Designing a nanobody against a DUF3168 domain-containing protein

This site on a DUF3168 domain-containing protein poses a mixed chemical problem. Its strands expose aliphatic and aromatic side chains, while the neighbouring loops are rich in acids, so a binder must cover a greasy surface without stripping charged groups of their partners.

Target sequence: MFELLLDIKNALLAAGAKSVELGIEEGISADDTPFIRIVPSMNEAGEFNREDLEFEVYIGTDIKDTLQETYQEHMDFVASIKNSLHLKQIGTGICYFQRAVFDKDVVKNFKVAMMSFALKDIS

Starting nanobody: EVQLVESGGGVVQPGRSLRLSCAASGFLLILNNMHWVRQAPGKGLEWIGNIRPLYDANYNPSLKSLVTISRDDSTNTLYLQMNSLRAEDTAIYYCARDKFPARKNGSNLSFFDYWGKGTLVTVSS

Numbering is sequential along each chain, with no antibody scheme applied. Every structure here, like every gain, loss or lack of change, is a computational estimate rather than a measurement. Each round makes substitutions in the incumbent, the best design so far.

Round 1. Y55N with K104R underperforms in silico. In CDR2, Tyr55 hydrogen-bonds to target Glu56 and Arg99, while CDR3 Lys104 forms a salt bridge with target Glu54. Arginine keeps the charge, but asparagine may be too short to replace the tyrosine. The variant cannot be placed reliably, so its contacts are unknown.

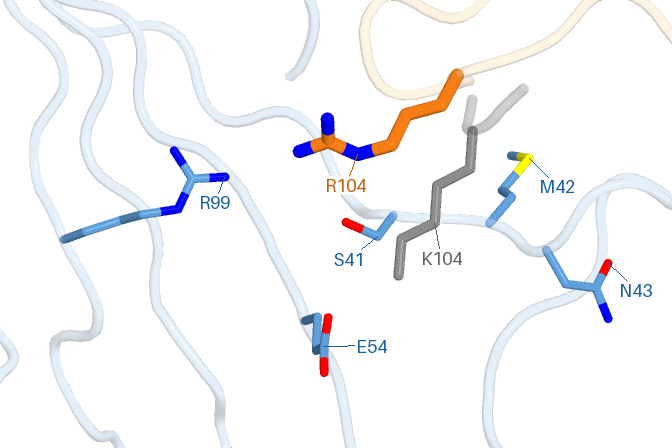
K104R is shown near target Met42, Glu54 and Arg99, with the old side chain gray, the new one orange and target residues blue. Only one of the repeated predictions is pictured each time, with dashes for its possible hydrogen bonds; the text counts only contacts that most of the models share.

Round 2. F27V and I30H come out far behind in the prediction. In CDR1, Phe27 grazes target Glu26 and Ile30 rests against target Asp103. Shrinking one and making the other polar could cost packing or reshape the loop, but there is no dependable pose to check.

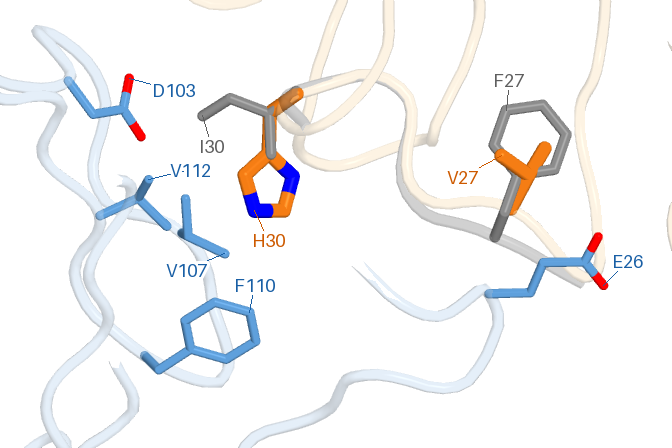
I30H and F27V are laid onto the earlier design's pose, beside target Glu26, Asp103 and Val107.

Round 3. For F27Q with P101M, the predicted effect is negative. CDR3 Pro101 lies against target Val39, and flexible methionine gives up a ring that may brace the loop. The variant's placement is uncertain, and losing the CDR1 aromatic could matter too.

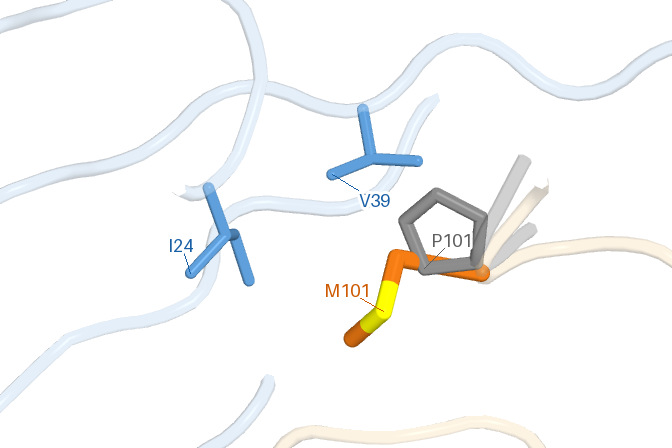
P101M is shown with target Ile24 and Val39.

Round 4. G26K with L54G is predicted to impair binding. Binder Gly26 is peripheral, but CDR2 Leu54 nestles among target Val101, Asp103, Ala113 and Met114. Glycine would presumably leave this largely nonpolar patch uncovered, although no reliable complex emerges.

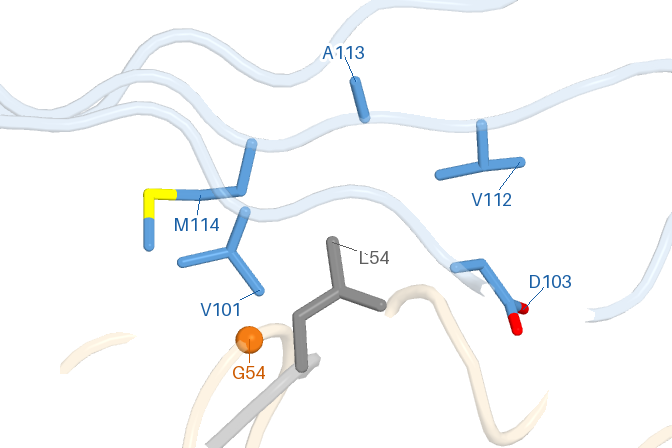
L54G is shown among target Val101, Asp103, Ala113 and Met114.

Round 5. L54Y and A102V underperform badly in silico, again without a trustworthy pose. Tyrosine brings bulk and a hydroxyl to the patch the leucine covers. Valine may crowd the spot where CDR3 Ala102 pairs its backbone with that of target Met42. The starting design remains the incumbent.

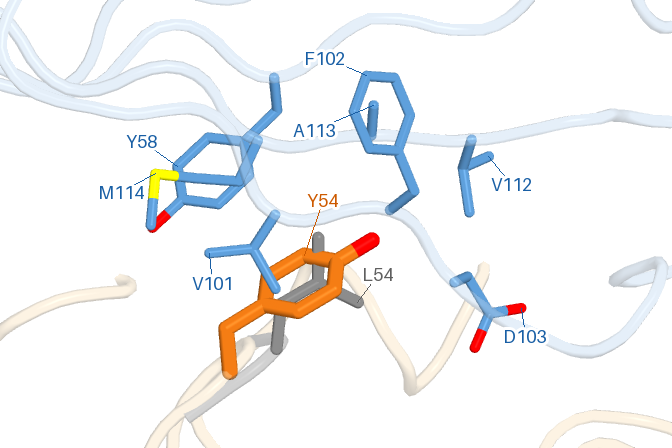
L54Y is shown with target Tyr58, Val101, Asp103 and Met114.

Round 6. L31F with F100N comes out ahead in the prediction and becomes the incumbent. CDR1 Leu31 touches target Ile24 and Tyr58; phenylalanine keeps both and adds Ile28, Phe35 and Val112, plausibly filling this hydrophobic cluster better. In CDR3, Asn100 trades packing against target Met42 for a hydrogen bond to the Glu44 backbone. The pose also shifts, bringing binder Leu28 onto target Val107 and drawing CDR3 off target Val39, so credit is hard to assign.

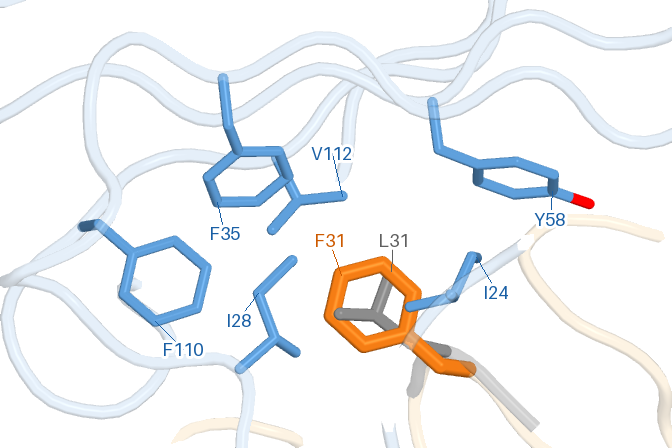
L31F is shown among target Ile24, Ile28, Phe35, Tyr58 and Val112.

Round 7. F31L, P53N and K104R together have a strongly negative predicted effect. Binder Phe31 and Pro53 both lean on target Tyr58, so a smaller residue and a polar one probably erode the same nonpolar contact. With no credible pose, the fate of the backbone hydrogen bond from binder position 104 to target Glu44 is unknown.

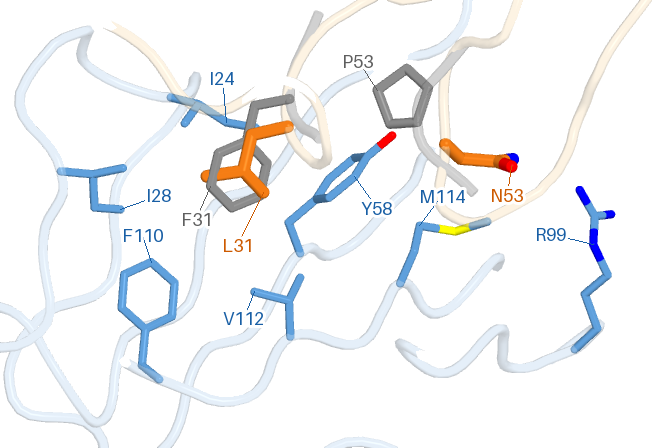
F31L and P53N are shown with target Ile24, Tyr58 and Met114.

Round 8. N100F with S107P outperforms the incumbent in silico, and both are carried forward. The restored Phe100 gives up the hydrogen bond to target Glu44 and again covers Met42, whose thioether suits an aromatic partner. Binder Ala102 also pairs with that methionine's backbone. Pro107, like the serine, only brushes target Glu44, so any contribution may come from stiffening CDR3.

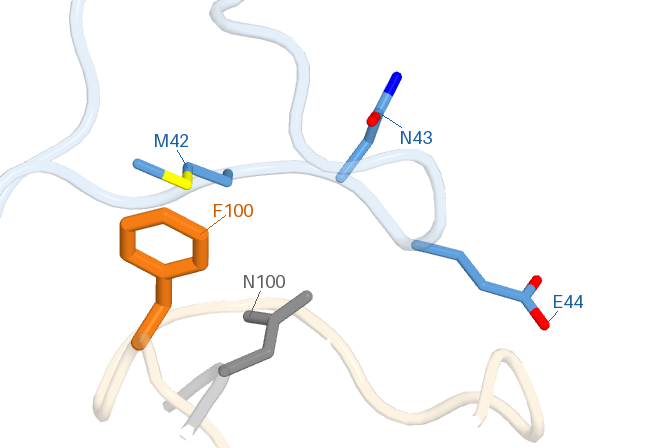
N100F is shown beside target Met42, Asn43 and Glu44.

Round 9. I30P with F31L is predicted to impair binding severely. Proline loses the isoleucine's contacts with target Asp103 and Val107, and leucine merely skims the cluster that phenylalanine occupies. Framework Asp73 also lets go of target Asp105, suggesting that this whole side of the interface loosens.

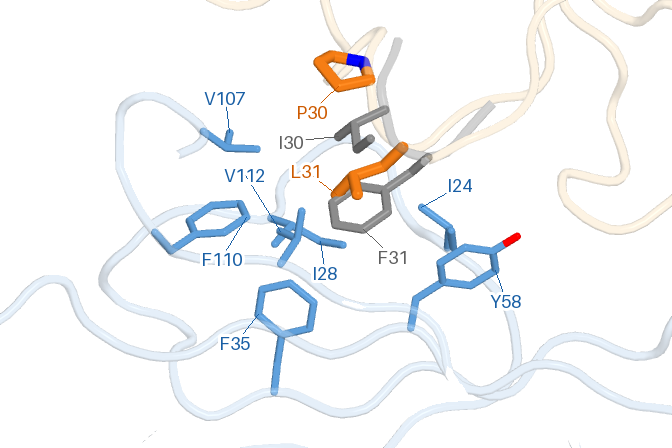
F31L and I30P are shown with target Ile24, Phe35, Val107 and Val112.

Round 10. L54I and P107R fall far behind in the prediction. Binder Ile54 exchanges target Ala113 for Val112, and Arg107 gains a salt bridge to target Glu44. However, binder Tyr55 loses target Glu56, and binder Arg103 stops packing against Glu44. Branching at position 54 or loss of the proline may disturb neighbours more than the new charge pair repays.

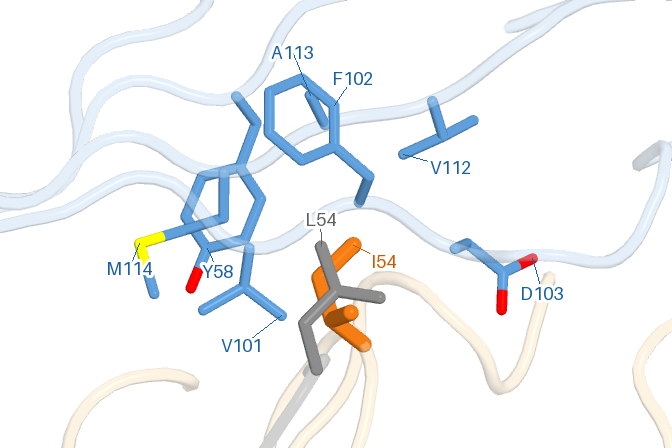
L54I is shown among target Val101, Val112, Ala113 and Met114.

Round 11. With A102W and R103S, the predicted effect is strongly negative. The tryptophan reaches target Ile24, Val39 and Tyr58, but the backbone bonds from binder positions 102 and 104 to target Met42 disappear. Serine keeps none of the arginine's contacts with target Met42, Glu44 and Gly46. The added hydrophobic contact seems a poor exchange for CDR3's alignment along this loop.

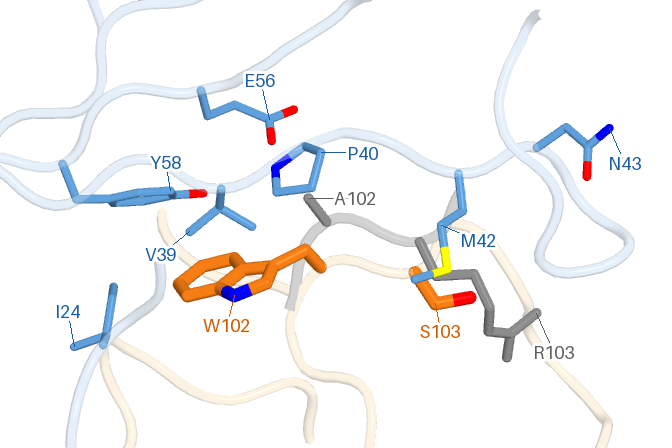
A102W and R103S are shown with target Ile24, Val39, Met42 and Tyr58.

Round 12. K104R with N105Y underperforms by a wide margin in silico. Arginine retains the backbone bond to target Met42 and the salt bridge to Glu54, losing only the packing against Asn43. Binder position 105 hardly meets target Glu44 in either form. These small differences do not explain so large a drop.

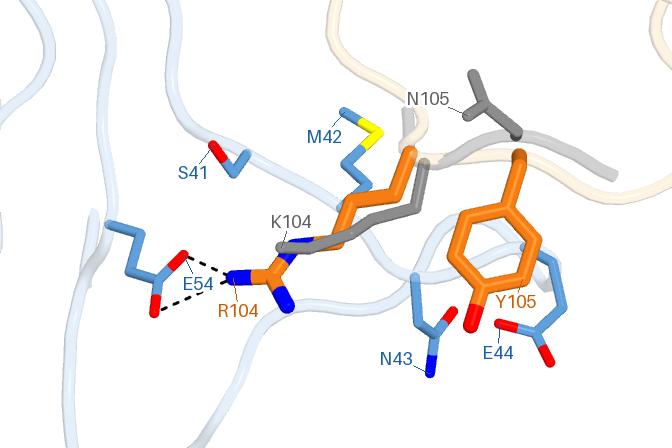
K104R and N105Y are shown beside target Met42, Asn43, Glu44 and Glu54.

Round 13. L28H, I30V and L109I are predicted to improve binding, and all pass into the incumbent. Binder His28 keeps target Val107, releases Lys108 and hydrogen-bonds to the backbone of target Ile28. Binder Val30 holds target Asp103 and Val107 while adding Val112. CDR3 position 109 has no stable contact before or after, so the CDR1 changes are the likelier cause.

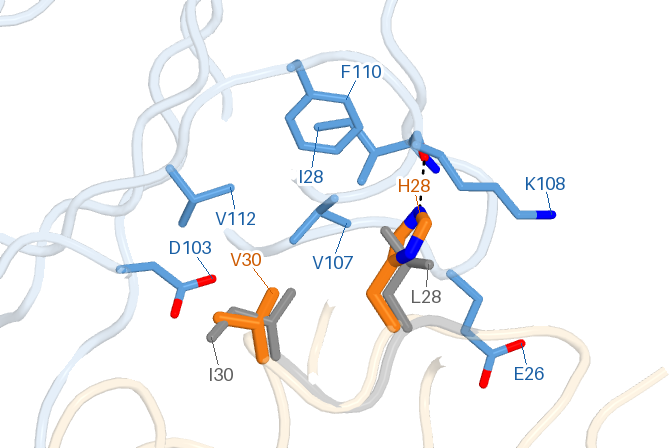
L28H and I30V are shown with target Ile28, Asp103, Val107 and Val112.

Round 14. F31L with L54F comes out behind in the prediction. Binder Phe54 extends its contacts to target Tyr58, Phe102 and Val112, but Leu31 retains only target Ile24 and Tyr58, and framework Asp73 loses contacts with target Asp103 and Asp105. An aromatic ring in CDR2 apparently cannot stand in for the one in CDR1.

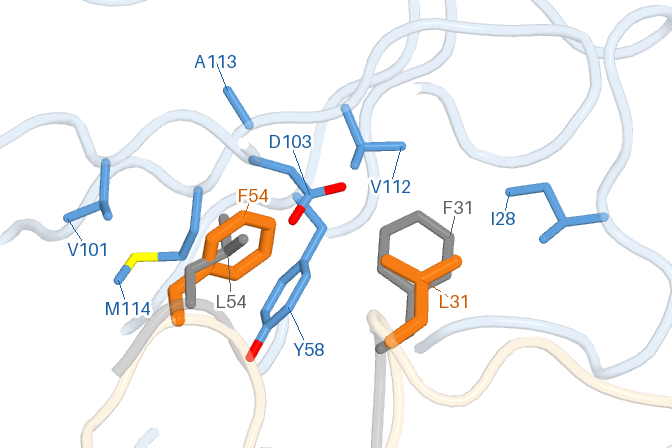
L54F and F31L are shown with target Ile28, Tyr58, Val101 and Val112.

Round 15. Y55S, P101V and G106N have a large negative predicted effect. Serine loses the tyrosine's hydrogen bond and packing with target Arg99, probably for lack of reach. Valine keeps target Val39 but not Tyr58. The asparagine settles against target Glu44, which seems little compensation.

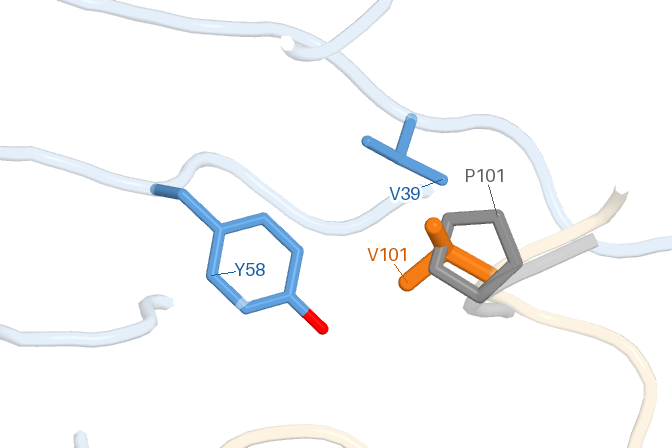
P101V is shown beside target Val39 and Tyr58.

Round 16. F27E, Y55Q and A102I underperform heavily in silico. Glutamate replaces a ring resting on target Glu26 with a potentially repulsive charge, and binder Arg97 loses its salt bridge to that residue. Glutamine scarcely reaches target Arg99. Isoleucine gains target Val39 and Tyr58 but, like tryptophan earlier, forfeits the backbone bond to Met42.

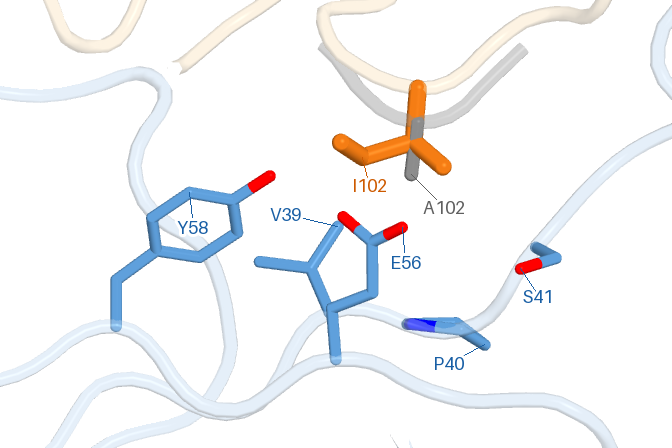
A102I is shown with target Val39, Ser41, Glu56 and Tyr58.

Round 17. F27N, N105W and F111I are predicted to impair binding sharply. Asparagine only grazes target Glu26, and the tryptophan remains at the fringe near Glu44. Isoleucine loses the contact that CDR3 Phe111 makes with target Ala45 and Gly46, small residues whose exposed backbone probably suits a flat ring.

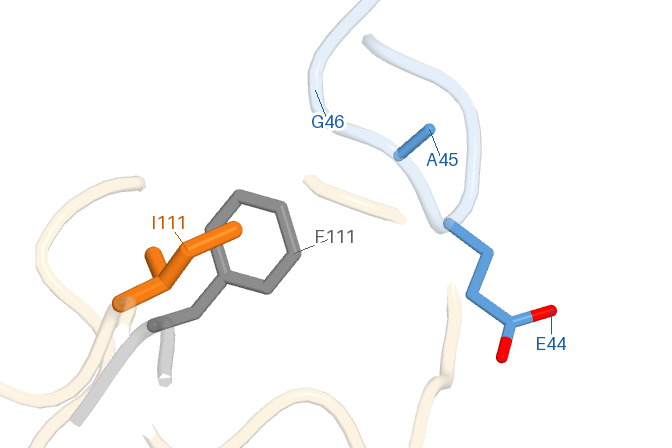
F111I is shown beside target Glu44, Ala45 and Gly46.

Round 18. H28L with R52I finishes far behind in the prediction. Leucine regains target Lys108 but cannot hydrogen-bond to the backbone of target Ile28, which is consistent with that bond being useful. CDR2 Arg52 only skirts target Glu56, and isoleucine makes no lasting contact, but removing a positive charge near this acidic surface could also contribute.

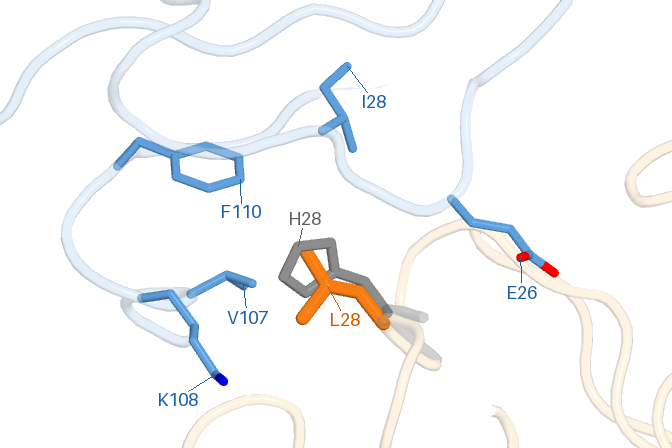
H28L is shown with target Ile28, Val107 and Lys108.

The best design is the one from round 13, which comes out far ahead of the start in the prediction and has a confidently modelled interface. It carries L28H, I30V, L31F, S107P and L109I.

Final nanobody: EVQLVESGGGVVQPGRSLRLSCAASGFHLVFNNMHWVRQAPGKGLEWIGNIRPLYDANYNPSLKSLVTISRDDSTNTLYLQMNSLRAEDTAIYYCARDKFPARKNGPNISFFDYWGKGTLVTVSS

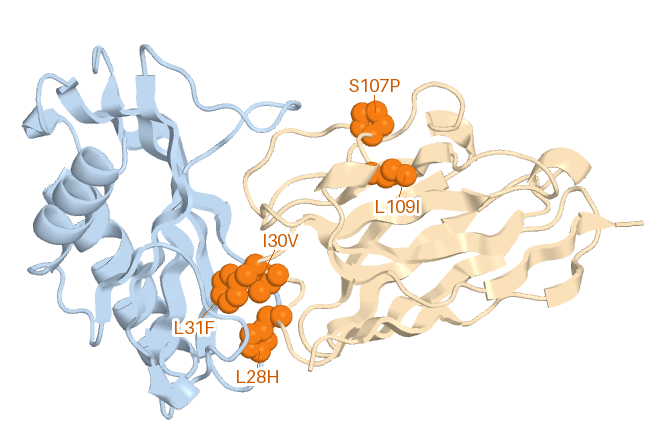
The final complex is shown with the target pale blue, the binder pale orange and the side chains that differ from the start as orange spheres.

Because substitutions always arrive together, the preferences at single positions are inferences. Over the target's strands, the predictions favor phenylalanine at binder position 31, supported by a compact aliphatic residue at 30, leucine at 54 and prolines at 53 and 101. Around that core, they favor binder His28 hydrogen-bonding to the target backbone, Tyr55 reaching target Arg99, and Phe27 and Arg97 meeting target Glu26.

Along the target loop from Met42 to Gly46, they favor a closely fitted CDR3, with aromatic rings at 100 and 111, a small alanine at 102, and Arg103 and Lys104 bonding to the target backbone. They argue against shrinking the aromatics, enlarging position 102, placing an acid beside target Glu26, or gaining side-chain contacts at the expense of the backbone pairing between binder Ala102 and target Met42.